The site on the Mut7-C RNAse domain-containing protein from Roseivirga posed a mixed chemical problem: a largely helical stretch that placed aromatic rings, which favor burial, among charged side chains, which need water or polar partners. An antibody Fv was varied against it, each step being compared with the running best. All structures and binding effects were computed and would need testing by experiment.

Target sequence: MRCSSGKIQYDSQQLAEDALIDQHIYKGFAEHQGPQNVYECRDCGYWHMTSKNAERLPRLQEMIDSGEMRKKQQASQWERRF

Starting Fv: VH: EVQLQQSGAELVRPGALVKLSCKASGFPLIEHDLHWVKQRPEQGLEWIGWIDPDTGDTIYDPRFRGKASITADTSSNTAYLQLSSLTSEDAAVYYCATRVYLDGISRLYWGQGTTLTVSA VL: DIQMTQSPSSLFASLGGKVTITCKASQDIDKYVAWFQHKPGKGPRLLIHYASTLAPGIPSRFSGSGSGRDYSFSISNLEPEDIATYYCLQLFTDPTFGGGTKLEIK

Predicted starting complex, target first:
Amino acid sequence: MRCSSGKIQYDSQQLAEDALIDQHIYKGFAEHQGPQNVYECRDCGYWHMTSKNAERLPRLQEMIDSGEMRKKQQASQWERRF
Amino acid sequence: EVQLQQSGAELVRPGALVKLSCKASGFPLIEHDLHWVKQRPEQGLEWIGWIDPDTGDTIYDPRFRGKASITADTSSNTAYLQLSSLTSEDAAVYYCATRVYLDGISRLYWGQGTTLTVSA
Amino acid sequence: DIQMTQSPSSLFASLGGKVTITCKASQDIDKYVAWFQHKPGKGPRLLIHYASTLAPGIPSRFSGSGSGRDYSFSISNLEPEDIATYYCLQLFTDPTFGGGTKLEIK
């Protein structure tokens, strides 16, 4: 389940986006840390995450702007602490 | 052999101040978080607050701000709960709790509880 | 501040039976709820976390479900060791316990 690039292969754009959001929640990334978007790979035909110079995934930006990402990150932390 | 050993029962007067202790054994407190929880028979369990012993950062439930103060002394591997301006509402059993990661296992440990009695 | 309304406050059940306990949050908590068992003289025991995930070593006769504001916890095939008080705990914001449910078995 890995591209020759070594990246995880996602079967769809939606699956890659969901995984990106979940990773931000679990890892507690600051706004500009971690993967910022997803792309369809020309080499393998699957979807990957990227942290490079891409426009930030609109869903991620919306969660950051509304404060929802910070709330979910805090909840994830409490869940692991207890 | 992980253990949280709490200080003994306390009998105090209204308006007084008390400091309860929770000594960790079998793991370094500086690498872990710690919670304090209040138990009254008719009101159940109430979360008081949390401390990061490494930084001294604390978070309190709003109902305990101004009432409770949580500190830790990492050199003695001990956390403390200080309660001020005691009233009959503060009479309870107080527990400390820590999630400990040891040998690939993560488990929540609790102290044995400390009974606080407030009498006129 | 999130309130957790737990129901019922007490109940009786028969050995081998099933019980269900509910907690309603004052706002959406996105499944960030845990369920604890508490027996006198012991610290609480974690049974369920993230609404439905069994804690390690907990038998499958314990279960949880729910979403949004409404959460349920069930024990099937009741055993004498299940006599205890049960609590929900929300973890979406700074932790808050429900009022508890005292379970007695006939």

Numbering is sequential along each chain, and residues without a VH or VL label belong to the target. Initially, both antibody chains surrounded Trp78 and Phe82, VH met Arg81, and VL met Lys72, Ala75 and Glu79.

The first step, arginine in place of VL Tyr32, underperformed in silico. The tyrosine had lain against Ala75, Ser76 and Glu79, whereas the variant could not be placed reliably. A flexible cation was probably a poor substitute for a ring on this helical surface, even near a glutamate.

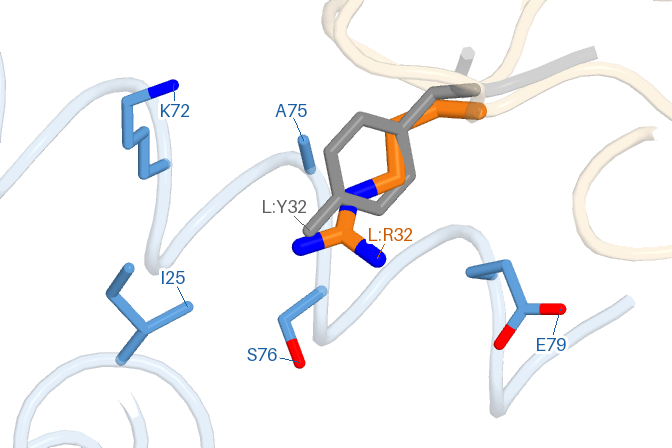
Arginine in place of VL Tyr32, overlaid on the earlier pose near Ala75, Ser76 and Glu79, with the old side chain gray, the new one orange and target residues blue. Dashes in these pictures mark polar contacts in a single prediction; some don't hold up in repeat predictions, and the text doesn't count them.

Arginine in place of VH Ile59, with phenylalanine in place of VL Leu91, was predicted to destabilize the complex severely. Both original residues had touched Trp78, and the leucine also reached Glu79 and Phe82. The binding geometry became uncertain, perhaps through added charge or crowding around the tryptophan.

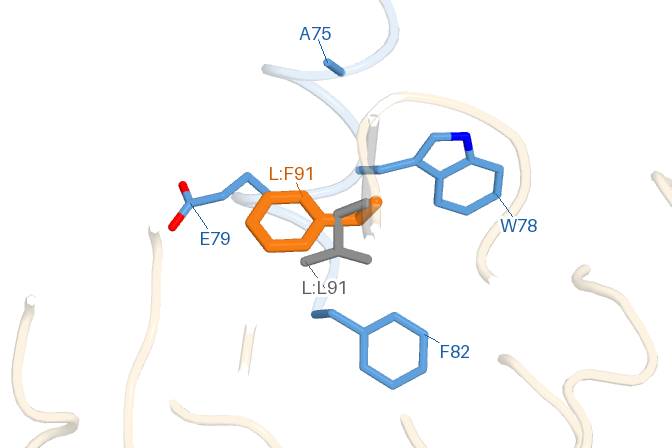
Phenylalanine in place of VL Leu91, overlaid on the earlier pose beside Trp78, Glu79 and Phe82.

With tyrosine in place of framework residue VL His49, predicted affinity decreased. The histidine had hydrogen-bonded to Glu79. No dependable arrangement emerged for the variant, whose longer side chain may have fitted that space poorly.

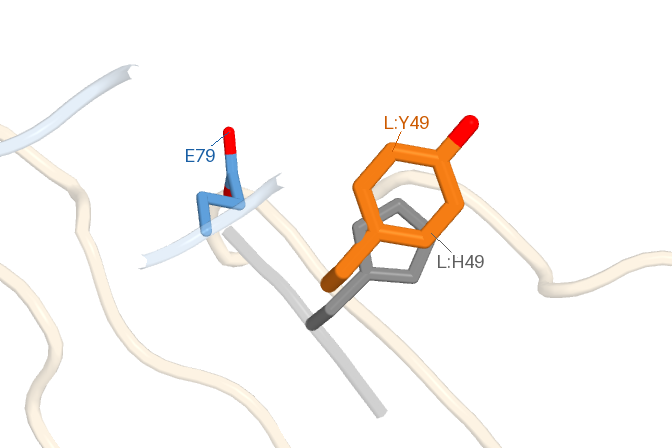
Tyrosine in place of VL His49, near Glu79.

Histidine in place of VL Tyr50, together with tyrosine in place of VL Phe92, was expected to enhance affinity, and both were carried forward. VL Tyr50 had only grazed Glu79; the histidine rested against it and formed side-chain and backbone hydrogen bonds, while VL His49 lost its bond. Either ring at VL 92 contacted Ala75. Better pairing with Glu79 was the likelier explanation, although it was not isolated.

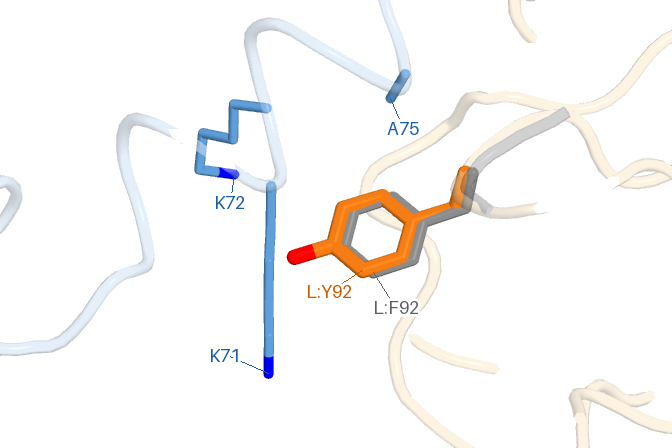
Tyrosine in place of VL Phe92, beside Lys71, Lys72 and Ala75.

Arginine in place of VH Leu102 left predicted affinity essentially unchanged and was not retained. Neither side chain at this CDR-H3 position engaged the target consistently.

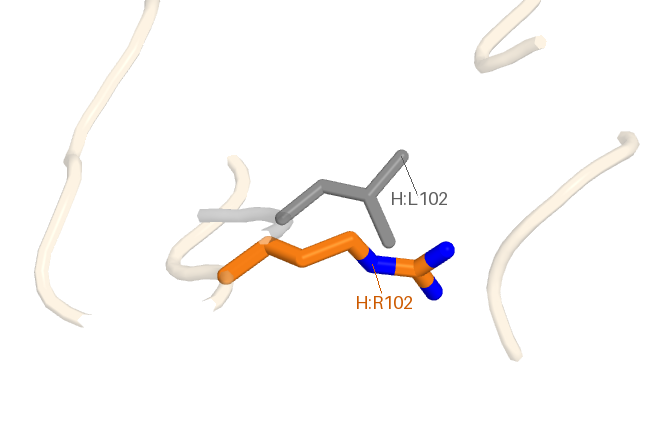
Arginine in place of VH Leu102, with no target residue close enough to be drawn.

The next step combined glutamine in place of VH Trp50, tyrosine in place of VL Leu89 and histidine in place of VL Tyr92, and it underperformed badly in silico. The original residues had covered Trp78 and Arg81, Phe82, and Ala75, respectively. The variant's position was unresolved. Losing a broad indole or crowding Phe82 could each have contributed.

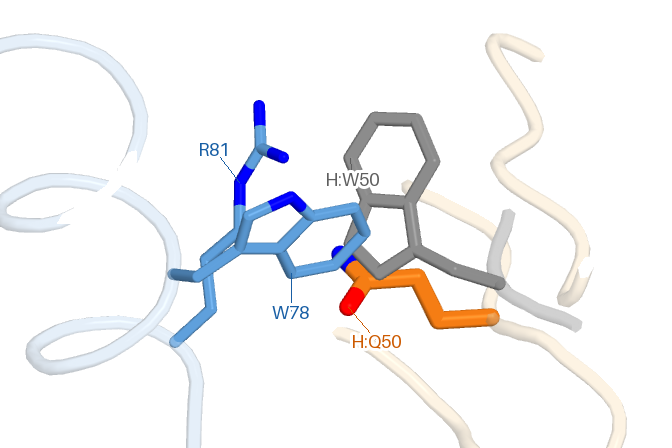
Glutamine in place of VH Trp50, overlaid on the earlier pose beside Trp78 and Arg81.

Asparagine in place of VH Asp103, with phenylalanine in place of VL Tyr92, performed about as well in silico as the running best, which was kept. VH 103 made no lasting contact in either form. The ring at VL 92 still met Ala75, suggesting that its hydroxyl mattered little.

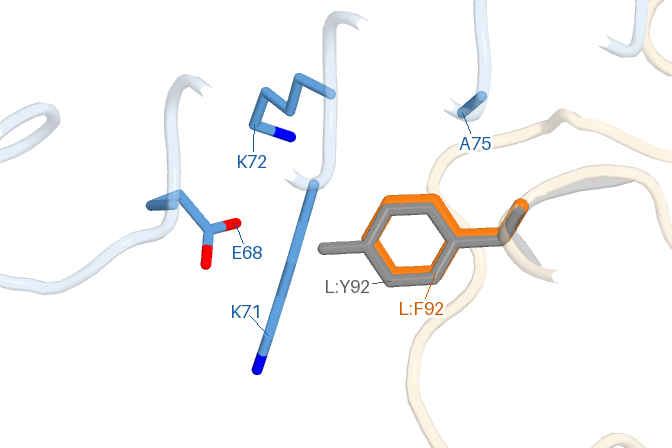
Phenylalanine in place of VL Tyr92, near Lys71, Lys72 and Ala75.

Methionine in place of VH Asp33 was expected to reduce affinity sharply. It preserved contact with Arg81 but could not form the aspartate's salt bridge, and the hydrogen bond from VL Asp94 to Trp78 also disappeared. A long, nonpolar side chain seemed ill suited beside the charged arginine.

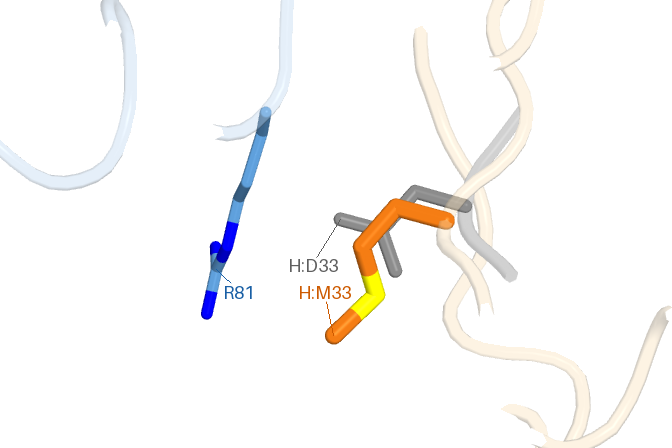
Methionine in place of VH Asp33, beside Arg81.

Predicted affinity increased with serine in place of VH Asp33, lysine in place of VH Arg99 and phenylalanine in place of VL Tyr92, and all three entered the running best. The serine scarcely reached Arg81, so the salt bridge was dispensable in this combination. The lysine, like the arginine, lay against Arg81 and Phe82 and hydrogen-bonded to the backbone of Arg80 and Phe82. VL 92 stayed on Ala75, while VH Trp47, VH Trp110 and VL Phe36 lost contact with Phe82. These contacts did not explain the gain.

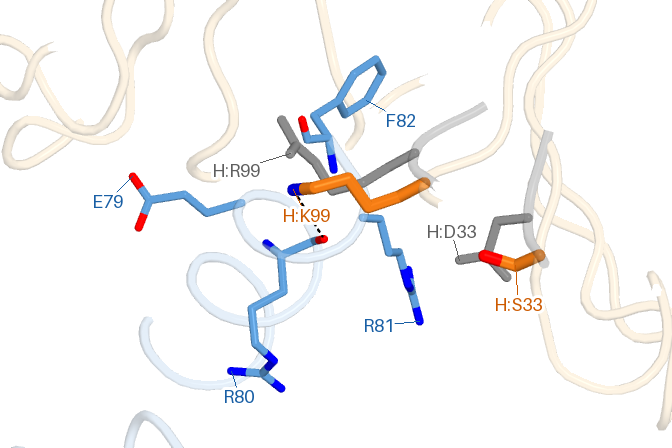
Lysine in place of VH Arg99 and serine in place of VH Asp33, with Glu79, Arg80, Arg81 and Phe82.

Leucine in place of VH Ile59, valine in place of VL Tyr32 and lysine in place of VL Pro95 were together predicted to destabilize the complex greatly. The isoleucine had touched Trp78, the tyrosine Ala75 and Glu79, and the proline both Trp78 and Phe82. The modelled arrangement became unreliable, possibly because helix coverage shrank while a charge arrived beside the target's rings.

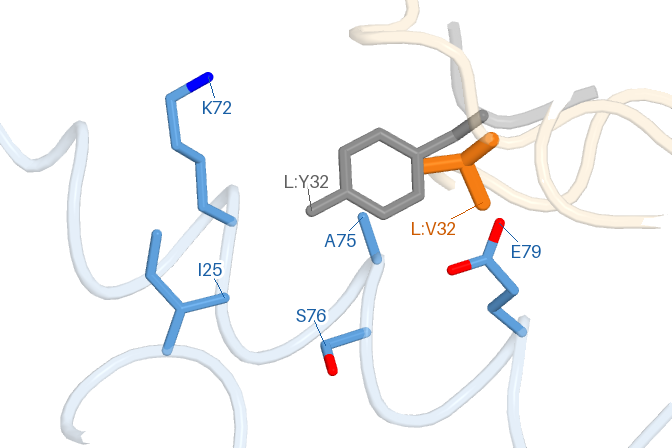
Valine in place of VL Tyr32, overlaid on the earlier pose near Ala75 and Glu79.

Glycine in place of VL Pro95, tested alone, caused a large decrease in predicted affinity and left the binding mode undefined. Proline probably supplied both a nonpolar surface for Trp78 and Phe82 and a restraint on CDR-L3, neither of which glycine offers.

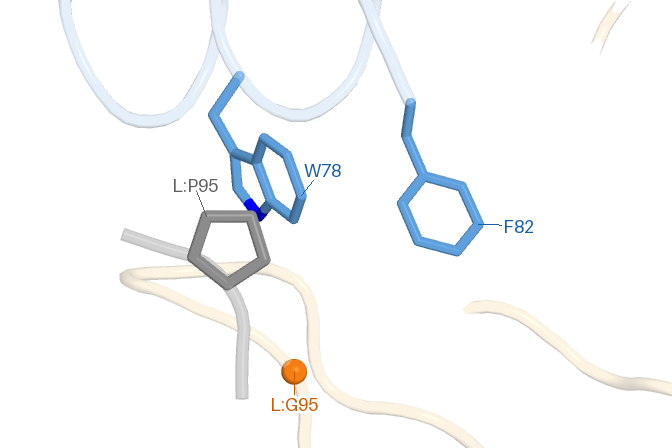
Glycine in place of VL Pro95, near Trp78 and Phe82.

A variant with aspartate in place of VH Ser33, tyrosine in place of VH His35 and serine in place of VL Asp94 underperformed in silico. The salt bridge to Arg81 returned. The tyrosine retained the histidine's bond to the Arg81 backbone and its contact with Phe82, but leaned on Arg81 instead of Trp78. VL 94 lost its hydrogen bonds to Gln74 and Trp78, and VH Lys99 its bond to the Phe82 backbone. The restored ion pair apparently could not offset the other changes.

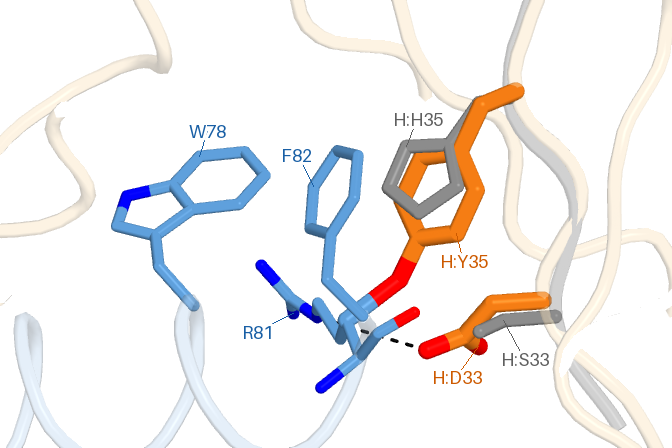
Tyrosine in place of VH His35 and aspartate in place of VH Ser33, with Trp78, Arg81 and Phe82.

Phenylalanine in place of VH Leu108 was expected to reduce affinity. Both side chains touched Phe82, so the contacts offered no clear reason; the rigid ring may simply have fitted less well.

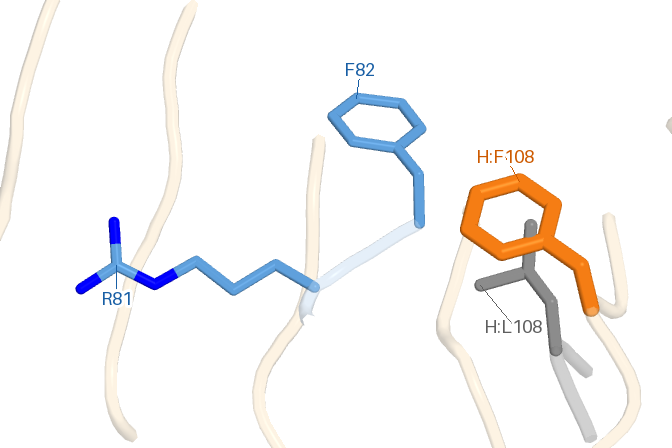
Phenylalanine in place of VH Leu108, near Arg81 and Phe82.

Predicted affinity fell steeply with leucine in place of VH Ile59, isoleucine in place of VL Tyr32 and alanine in place of VL Leu91. The original residues had spanned Ala75, Trp78, Glu79 and Phe82, and the variant had no well-defined placement. Smaller VL side chains plausibly left gaps along the helix, though the replacements could not be judged separately.

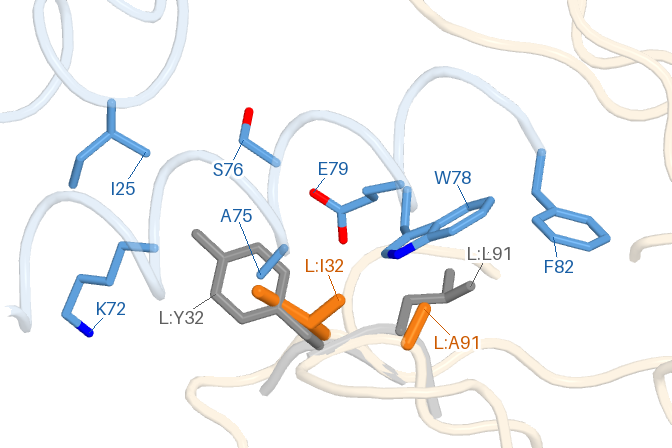
Alanine in place of VL Leu91 and isoleucine in place of VL Tyr32, overlaid on the earlier pose near Ala75, Trp78, Glu79 and Phe82.

Proline in place of VL Asp94 was predicted to stabilize the complex and joined the running best. The aspartate's hydrogen bonds to Gln74 and Trp78 vanished, and the proline made no persistent contact. However, VL Phe92 gained contact with Lys71 and Lys72, and VL Asp30 settled against Lys72. The benefit therefore seemed indirect, perhaps from a stiffer or reshaped CDR-L3.

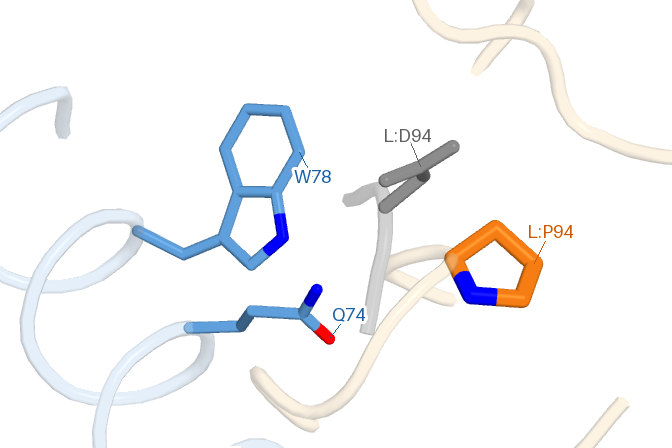
Proline in place of VL Asp94, near Gln74 and Trp78.

Phenylalanine in place of VH His35, isoleucine in place of VL Tyr32 and tyrosine in place of VL His50 together underperformed by a wide margin in silico. The histidines had hydrogen-bonded to the Arg81 backbone and Glu79, respectively, and VL Tyr32 had covered Lys72, Ala75 and Glu79. The variant could not be positioned with confidence, plausibly because polar anchors and helix coverage were disturbed at once.

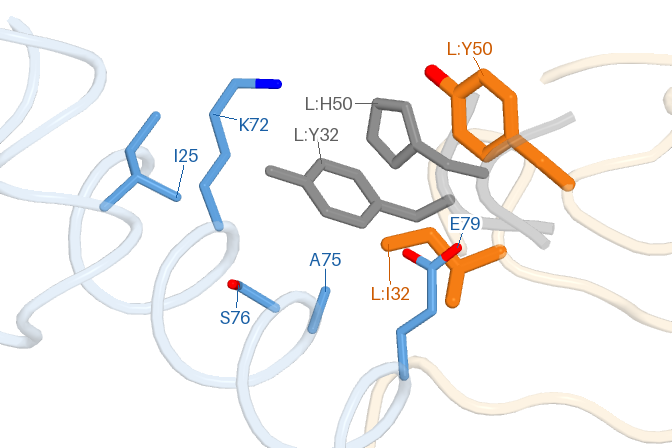
Isoleucine in place of VL Tyr32 and tyrosine in place of VL His50, near Lys72, Ala75 and Glu79.

Arginine in place of VH Lys99, aspartate in place of VH Leu108 and tyrosine in place of VL His50 were expected to reduce affinity greatly. The arginine bonded to the backbone at Glu79 and Arg81 instead of Phe82. The aspartate gave up the leucine's contact with Phe82, and the tyrosine touched Glu79 without a hydrogen bond, a role VL His49 resumed. VH Trp110 gained contact with Phe82 as VL Leu91 lost it, and Arg81 lost its links to VH His35 and VH Trp50. A carboxylate beside Phe82 was a plausible, unisolated cause.

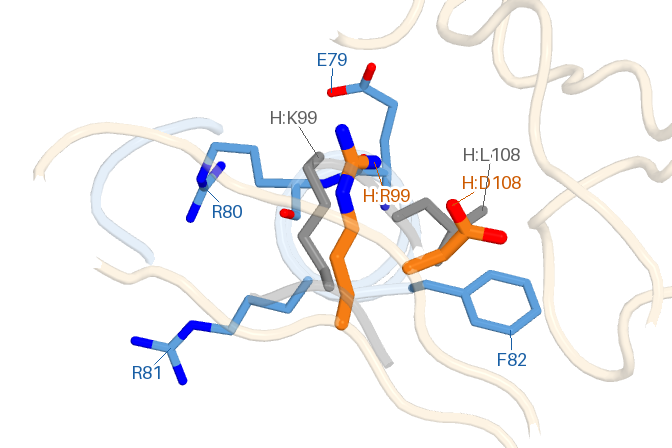
Arginine in place of VH Lys99 and aspartate in place of VH Leu108, with Glu79, Arg80, Arg81 and Phe82.

The best design overall differed from the start by VH Ser33, VH Lys99, VL His50 and VL Pro94. It far outperformed the starting Fv in silico, and its interface was modelled with confidence.

Final Fv: VH: EVQLQQSGAELVRPGALVKLSCKASGFPLIEHSLHWVKQRPEQGLEWIGWIDPDTGDTIYDPRFRGKASITADTSSNTAYLQLSSLTSEDAAVYYCATKVYLDGISRLYWGQGTTLTVSA VL: DIQMTQSPSSLFASLGGKVTITCKASQDIDKYVAWFQHKPGKGPRLLIHHASTLAPGIPSRFSGSGSGRDYSFSISNLEPEDIATYYCLQLFTPPTFGGGTKLEIK

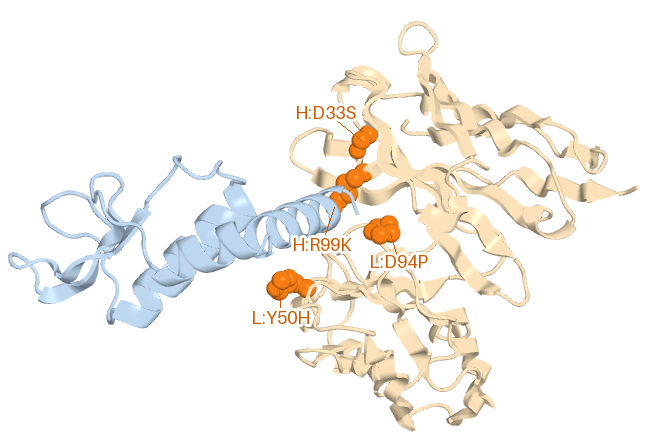
The final complex, with the target pale blue, the binder pale orange and side chains differing from the start as orange spheres.

Overall, the predictions favored a close-fitting, largely nonpolar enclosure for Trp78 and Phe82: aromatic VH Trp47, VH Trp50 and VL Phe36, with aliphatic VH Ile59, VH Leu108, VL Leu89, VL Leu91 and VL Pro95. Polar partners were placed at VH His35 and VH Lys99 for the Arg81 and Phe82 backbone, VL His50 for Glu79, VL Thr93 for Trp78 and VL Asp30 for Lys72. Rings at VL 32 and VL 92 covered Lys72 and Ala75, and proline was favored at VL 94. A small serine sufficed at VH 33 alongside VH Lys99.

The predictions disfavored methionine at VH 33, arginine at VL 32, tyrosine at VL 49, glycine at VL 95 and phenylalanine at VH 108. Combined replacements also cautioned, less directly, against adding charge to the nonpolar enclosure or resizing its leucines.